# A nanobody against YhbY

The target, the bacterial RNA-binding protein YhbY: MTLTNPQIRHLRSLAHHLKPVVMIGGKGITDNLLAELKRTLEDHELIKVSIAGADKEERRALTEELCQASGATLVQMIGRISVLYRPNKKPKIVL

The starting nanobody: QVQLQESGGGLVQAGESLRLSCAASGGTSSLRAMGWFRQAPGKEREFVASIYWISGSTYAMDFVKGRFTISRDNSKNTLYLQMNSLKPEDTAVYYCAAAASLGFLSYDESYDYWGQGTQVTVSS

Computed backbone of the complex, before any changes:
Amino acid sequence: MTLTNPQIRHLRSLAHHLKPVVMIGGKGITDNLLAELKRTLEDHELIKVSIAGADKEERRALTEELCQASGATLVQMIGRISVLYRPNKKPKIVL
Amino acid sequence: QVQLQESGGGLVQAGESLRLSCAASGGTSSLRAMGWFRQAPGKEREFVASIYWISGSTYAMDFVKGRFTISRDNSKNTLYLQMNSLKPEDTAVYYCAAAASLGFLSYDESYDYWGQGTQVTVSS
Repeated sequence: MTLTNPQIRHLRSLAHHLKPVVMIGGKGITDNLLAELKRTLEDHELIKVSIAGADKEERRALTEELCQASGATLVQMIGRISVLYRPNKKPKIVL
Repeated sequence: QVQLQESGGGLVQAGESLRLSCAASGGTSSLRAMGWFRQAPGKEREFVASIYWISGSTYAMDFVKGRFTISRDNSKNTLYLQMNSLKPEDTAVYYCAAAASLGFLSYDESYDYWGQGTQVTVSS
């Protein structure tokens, strides 16, 4: 999915006050992480994922894997937080 | 049930190259990551480099960046490690590892399957 710069800025503004709803701990990820991520994206379309552990480069690699595996687009990555977006067939969020 | 078989190790002189291979067989359809670790005599096993299965995103330790390149052939379920400009401190047993669940690439706890290892010896 390709987002324009205004769309990215709009999504970042919407995400600013969100709390992380998917937490990835220091020892890694449970067997059900991808299922949980997909379910959460279906419910909310725009979510924050908190990734504790590993350095910035490894967190970026994991985030890219999560995006491709879930069909989400990376909107923003700051520190340990990745903001992911996947619109439903009938989008709840207006871009 | 995934089995991993490393090959390509051997004895080389400093500055030379080797290419390691790791063939995966068995229940490989759910693999999430594959990578390389190494263990020198008297030292703990350490992470070298790995690749996430869907994105192809890689992560490697600083001590090998620019010298080692990780790659894979999806059609053959085979992982490669091209090792250039080898140094005596690269001497170790190199282990292939594979993960069935998503985890951090650099953590050995993320990997469910391990090969028996292939020896790499770099003489000065």

The site combines a helical stretch of the target, from E57 to A69, with loops around G25 to T30 and G53 to D55. The helix offers acidic side chains alongside nonpolar ones, while the glycine-rich loops expose backbone. The nanobody approaches mainly through CDR2 and CDR3, and numbering is sequential along each chain.

Every structure and binding effect here is a computed prediction, and nothing has been measured. Each variant is compared with the parent sequence, meaning the best design up to that point.

## The binder's loops along the target helices

Would dropping R32K from the panel mean missing a better binder? No, predicted binding declines sharply. In the parent sequence, this CDR1 arginine only grazes the target's L34 and E65, yet with lysine no reliable complex emerges. The charge is preserved, so arginine's reach or shape may matter, but such faint contacts do not explain the loss.

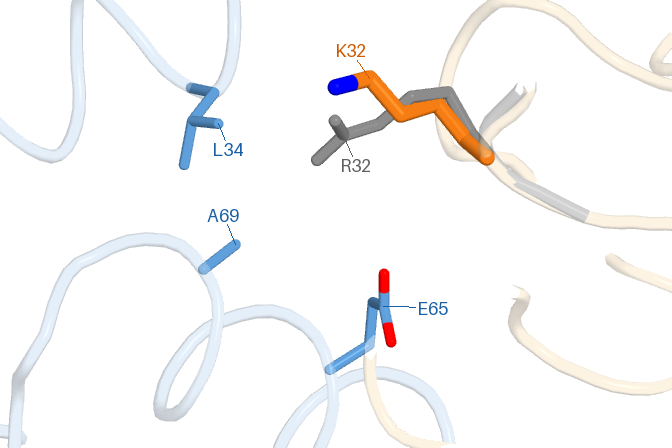
R32K laid onto the parent's pose, with the old side chain in gray, the new one in orange and target L34, E65 and A69 in blue. Here and below, any dashes link polar atoms that lie close in one sampled model; the text counts only contacts that most of the models share.

What is the call on L102I: keep, cut or indifferent? Indifferent, since predicted binding is flat. In CDR3, the leucine rests against the target's L33 and L66. Isoleucine touches E65 and L66 and adds a backbone hydrogen bond with target I29, while binder F104 gains contact with target G25. Either side chain seems to suit this largely nonpolar spot, and the parent stays.

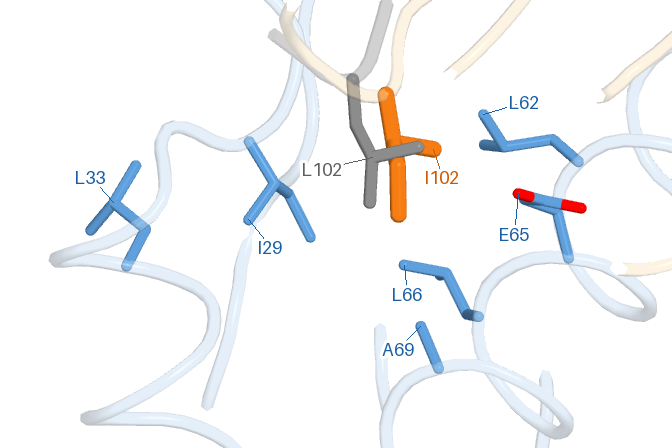
L102I among target I29, L33, L62, E65, L66 and A69.

What should we expect of S57N, L102M and S106A together? Binding is likely to be severely impaired. In the parent, binder S57 hydrogen-bonds to target E64, L102 supplies nonpolar contact, and S106 bonds to target E58. The variant has no dependable pose. Alanine lacks serine's hydroxyl, which may contribute, but we cannot single out any substitution.

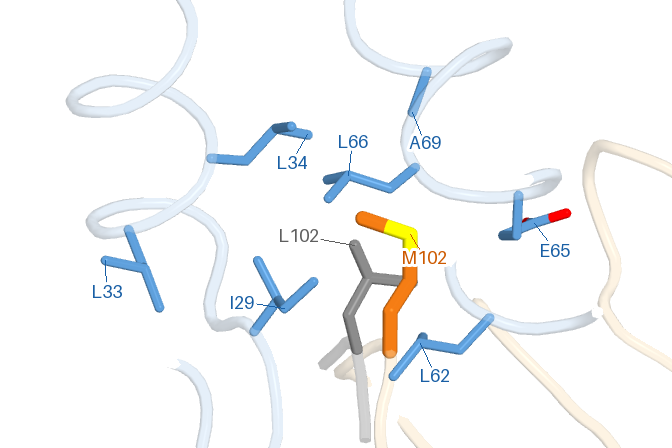
L102M with target I29, L33, L34, L62, E65, L66 and A69.

Would a variant with Y52R, G103K and S106L be preferred for engaging the target? No, the parent is predicted to bind far better. Binder Y52 lies across the target's A61, L62 and E65, and G103 sits just within reach of I29 and L62. The variant finds no convincing placement. Long, charged side chains may fit poorly beside L62, though S106L also removes a hydroxyl that bonds to target E58.

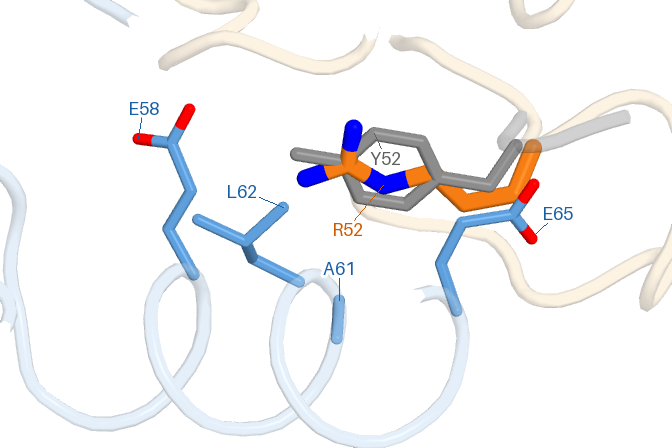
Y52R laid onto the parent's pose, beside target E58, A61, L62 and E65.

Does S101A hurt binding? No, predicted binding is essentially unchanged. The CDR3 serine hydrogen-bonds to target D31, whereas alanine leans on target T30, and the neighboring binder L102 loses touch with target L33. That hydrogen bond appears dispensable, perhaps because water can satisfy the aspartate equally well. The parent is retained.

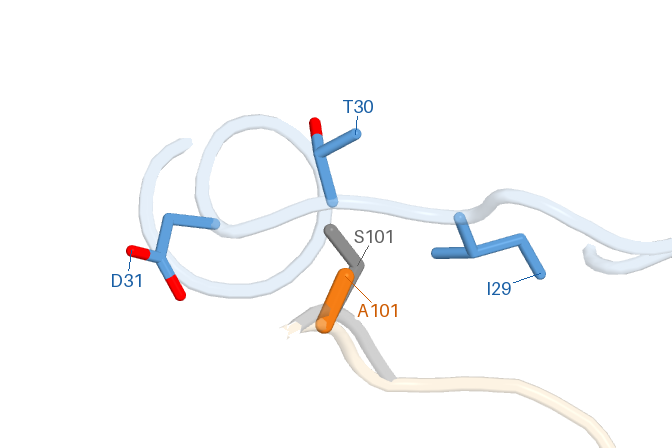
S101A beside target I29, T30 and D31.

How does the combination of Y52L, Y59L and L102S compare with the parent? It probably binds much more weakly, and no trustworthy pose is found. Binder Y59 normally hydrogen-bonds to target D55 and lies against E57 and E58. The variant gives up that ring, the Y52 ring on the helix and the nonpolar side chain at 102. Lost surface contact is a plausible cause, but the shares cannot be separated.

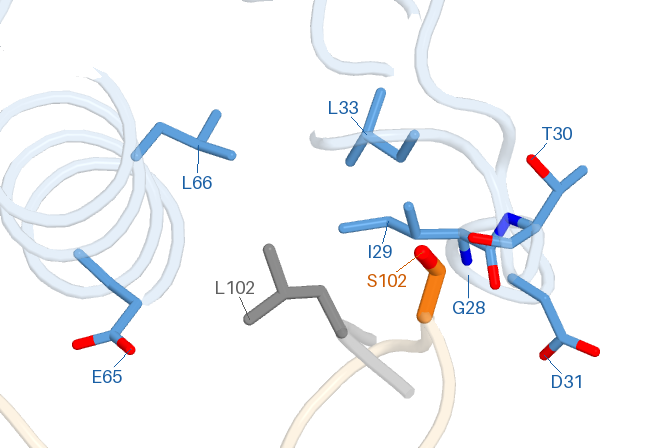
L102S laid onto the parent's pose, near target G28 to D31, L33, E65 and L66.

## The edge of CDR3 and the flank of CDR2

Would leaving out Y107R mean missing a better binder? Yes, it is predicted to bind better, and it becomes the parent sequence. The CDR3 tyrosine hydrogen-bonds to the backbone of target G26 and rests against K27. Arginine keeps the G26 bond and also reaches the backbone of G53. Binder F104 gains contact with target I24, while L102 loses L33. Arginine's long, donor-rich side chain plausibly helps by bridging the exposed backbone of these loops.

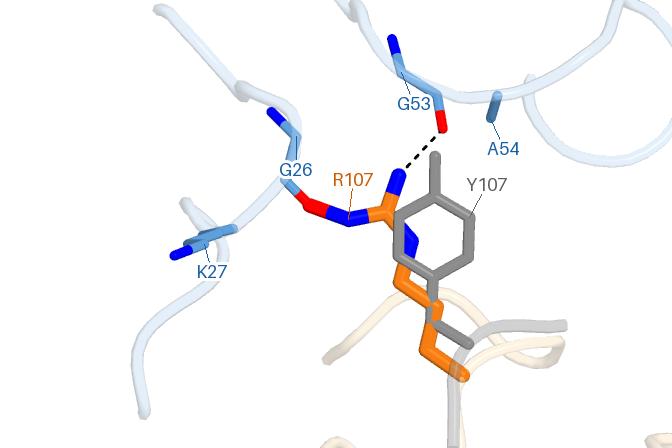
Y107R with target G26, K27, G53 and A54.

Should T58I be kept, cut or met with indifference? Indifference fits, as modelled binding is flat and the parent stands. This CDR2 threonine only skims the target's E57, R60 and A61, and isoleucine stays similarly remote from E57 and A61. A more hydrophobic side chain presumably gains little when it has almost nothing to cover.

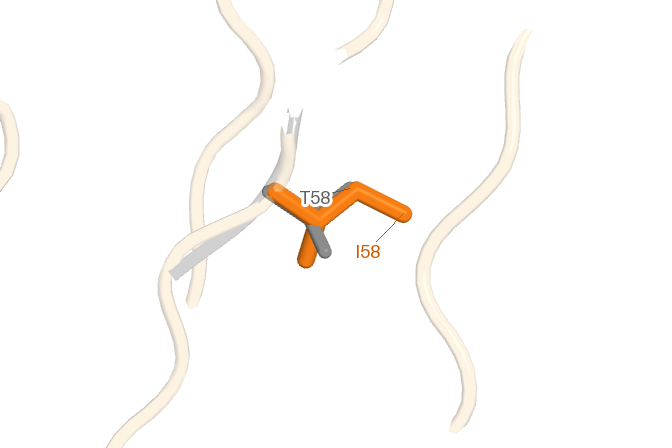
T58I, with no target residue close enough to be drawn.

What is the expected outcome of Y52K, I54Y and R107W? Binding is likely to be far poorer, and the variant has no credible pose. In the parent, binder I54 fits against the target's E65, Q68 and A69. This set enlarges that side chain, removes the Y52 ring and replaces the arginine bridging target G26 and G53. Any of these could be responsible.

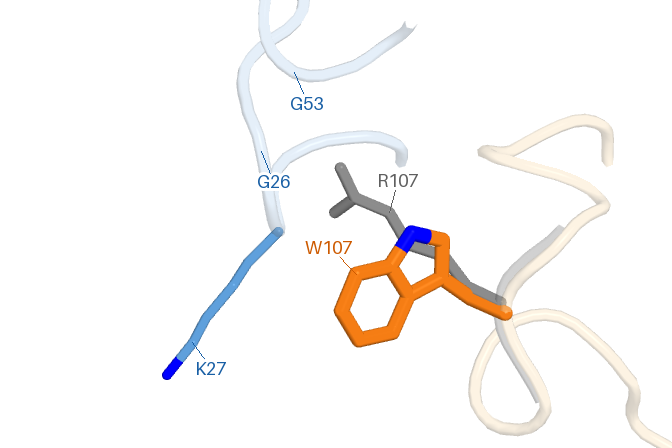
R107W laid onto the parent's pose, near target G26, K27 and G53.

## Around the target's I29, L62 and E65

Would a variant carrying W53L, S101A and L102I be preferred over the parent? Yes, it is predicted to bind better, and all three substitutions are carried forward. Binder position 53 only brushes target E65, before and after. Position 101 goes from a faint contact with target D31 to resting on T30. At 102, leucine touches target I29 and E65, while isoleucine bonds to I29 backbone to backbone and nestles against L62, E65 and L66.

Elsewhere, binder R32 forms a salt bridge with target D31, F104 trades target G26 for A52, and S57 lies less closely against target E64. The loops may simply seat better together. S101A and L102I were each neutral in the starting design and W53L is untested alone, so no single substitution earns the credit.

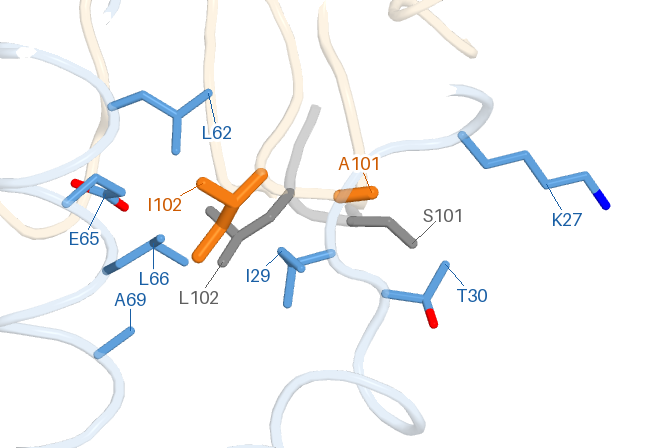
L102I and S101A with target K27, I29, T30, L62, E65, L66 and A69.

Does I102M hurt binding? Yes, the prediction is weaker binding. Methionine keeps the backbone bond to target I29 and the contact with E65, but leaves L62 and L66 for I29, L34 and A69. Binder F104 also exchanges target I24 for G53. A branched side chain, whether leucine or isoleucine, may fill this space better than a long, flexible one.

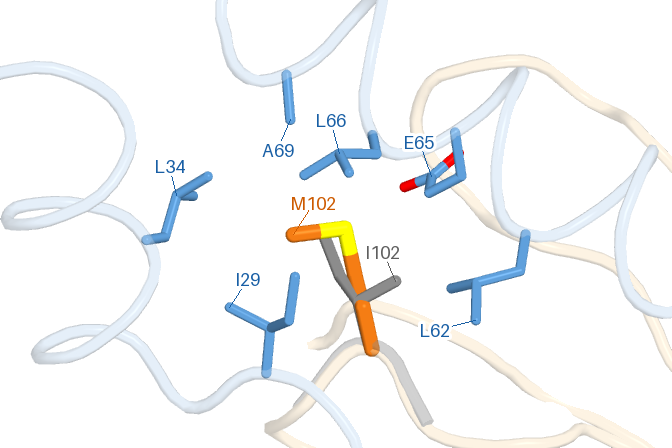
I102M among target I29, L34, L62, E65, L66 and A69.

How does I54L fare against the parent? It probably matches it, so isoleucine stays. Leucine preserves the backbone hydrogen bond to target E65 and the contacts with Q68 and A69. It lies less snugly against E65, and binder F104 loses target I24, at no evident cost. The exact branching seems unimportant at this CDR2 position.

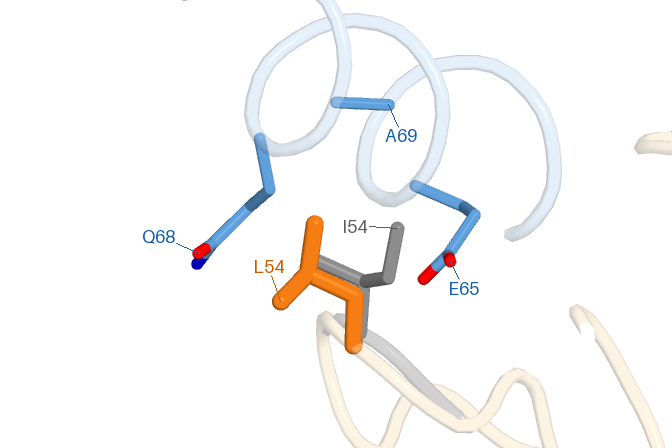
I54L against target E65, Q68 and A69.

Would passing over the combination of I54L, S57A and F104I cost us a better binder? No, it is predicted to bind about the same, and it is not adopted. Binder L54 behaves as before, and A57 touches target A61 and E64 without serine's hydrogen bond. F104 spreads over the target's I24, G25, I51, A52, A54, E58 and L62, of which isoleucine keeps only G25, I51 and A54. Binder R107 gains a bond to the G25 backbone, which may offset these losses.

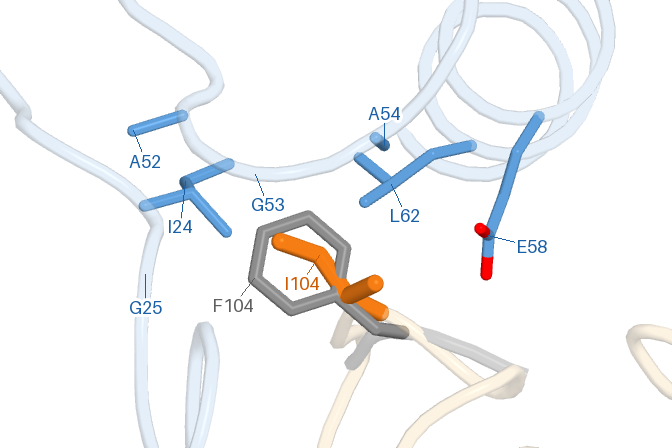
F104I with target I24, G25, A52, G53, A54, E58 and L62.

## The acidic patch from target D55 to E65

Is L105R one to keep, cut or shrug at? Cut it, because predicted binding worsens greatly. The backbone of this CDR3 leucine hydrogen-bonds to target E58. Arginine loses that bond and scarcely reaches E58 or A61. In CDR2, S57 loses its bond to target E64 and its contact with A61, and S55 draws away from E64. A positive charge might seem to suit an acidic surface, but here it appears to unseat both loops.

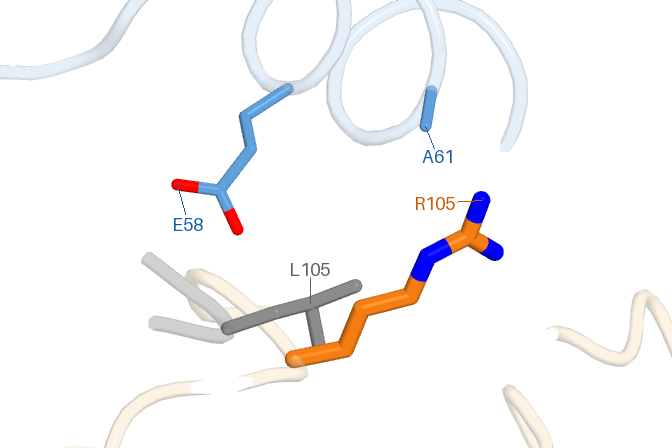
L105R near target E58 and A61.

What should we expect from S55H, Y59F and R107K? Binding is likely to be heavily impaired. Binder H55 keeps the backbone bond to target E65 but lacks serine's side-chain bond, and F59 loses the bond to target D55. Position 107, which in this parent only grazes target G53, does the same as lysine. Binder D62 comes close to the like-charged target E57, while I102 and F104 lose target L62 and I24, respectively. The missing hydroxyls are reasonable suspects, though neither is isolated here.

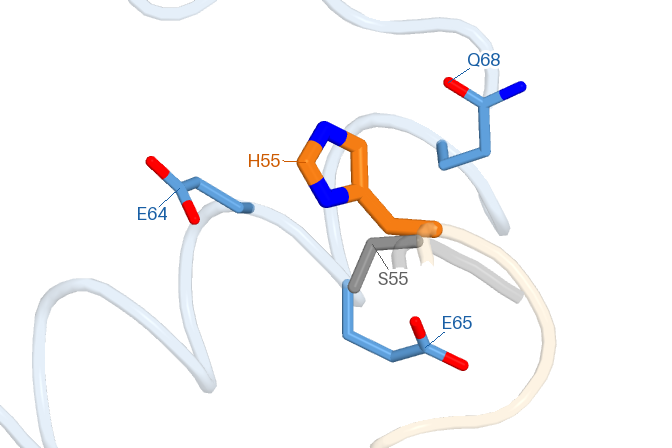
S55H beside target E64, E65 and Q68.

Would the S106G variant be preferred for engaging the target? No, the parent is predicted to bind better. This CDR3 serine holds target E58 through both backbone and side chain, and glycine retains only the backbone bond. The hydroxyl probably matters, as the earlier variants with alanine or leucine here also hint, although glycine may loosen the loop too.

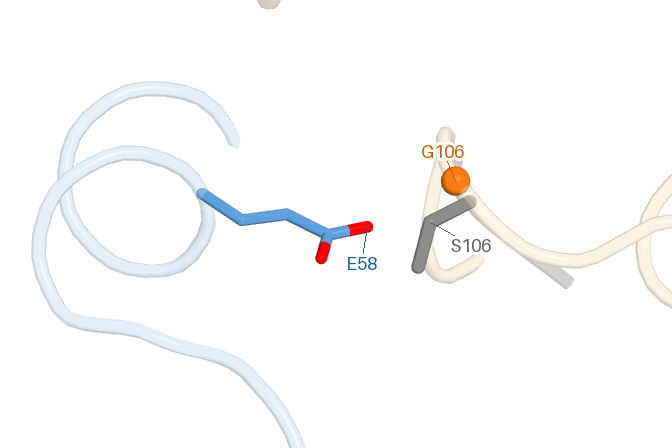
S106G beside target E58.

Does Y59H hurt binding? Yes, modelled binding falls. Histidine still lies against the target's E57 and E58 but loses both the hydrogen bond and the contact with D55, and binder I102 slips from target L62. Tyrosine's hydroxyl seems to reach an aspartate that neither the shorter histidine nor the earlier phenylalanine can engage.

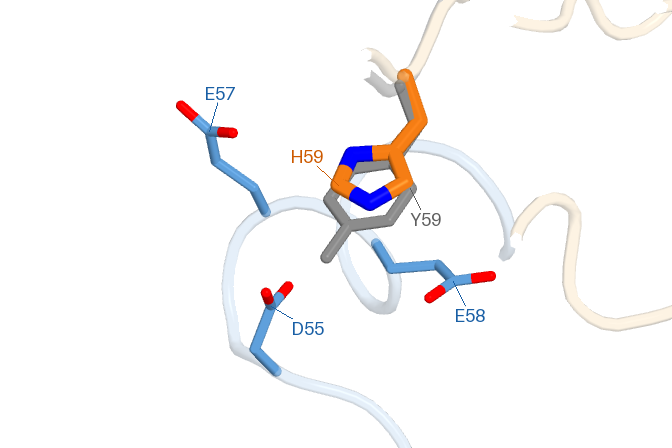
Y59H with target D55, E57 and E58.

## The interface as a whole

The best design overall carries W53L, S101A, L102I and Y107R. It is predicted to bind far better than the starting nanobody, with a confidently modelled interface.

Its sequence: QVQLQESGGGLVQAGESLRLSCAASGGTSSLRAMGWFRQAPGKEREFVASIYLISGSTYAMDFVKGRFTISRDNSKNTLYLQMNSLKPEDTAVYYCAAAAAIGFLSRDESYDYWGQGTQVTVSS

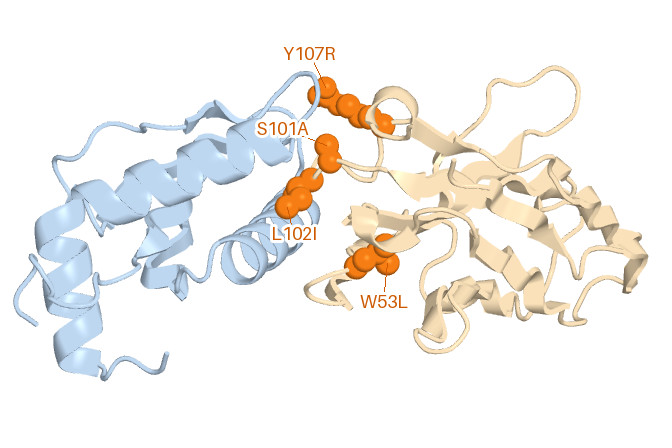
The final complex, with the target pale blue, the binder pale orange and side chains that differ from the start as orange spheres.

The predictions favor a binder that meets the target's acidic residues with well-placed hydrogen bonds. Binder Y59 pairs with target D55, the L105 backbone and S106 with E58, and the I54 backbone and S55 with E65. Binder R32 and framework K65 add salt bridges to target D31 and E57, respectively.

Between these anchors, the models favor nonpolar cover: a branched side chain at binder 102 near target L66, and a sizeable hydrophobic one at 104. Y52 lies along the helix, and every variant lacking it is predicted to bind poorly, though each has other changes too. Arginine is favored over tyrosine at 107, even though its loop bonds fade in the final model. Positions 54, 58 and 101 tolerate the modest swaps tried.

The predictions argue against lysine at binder 32, methionine at 102, arginine at 105, and removing the hydroxyl at 59 or 106. On this acidic site, the placement of a donor appears to count for more than added positive charge.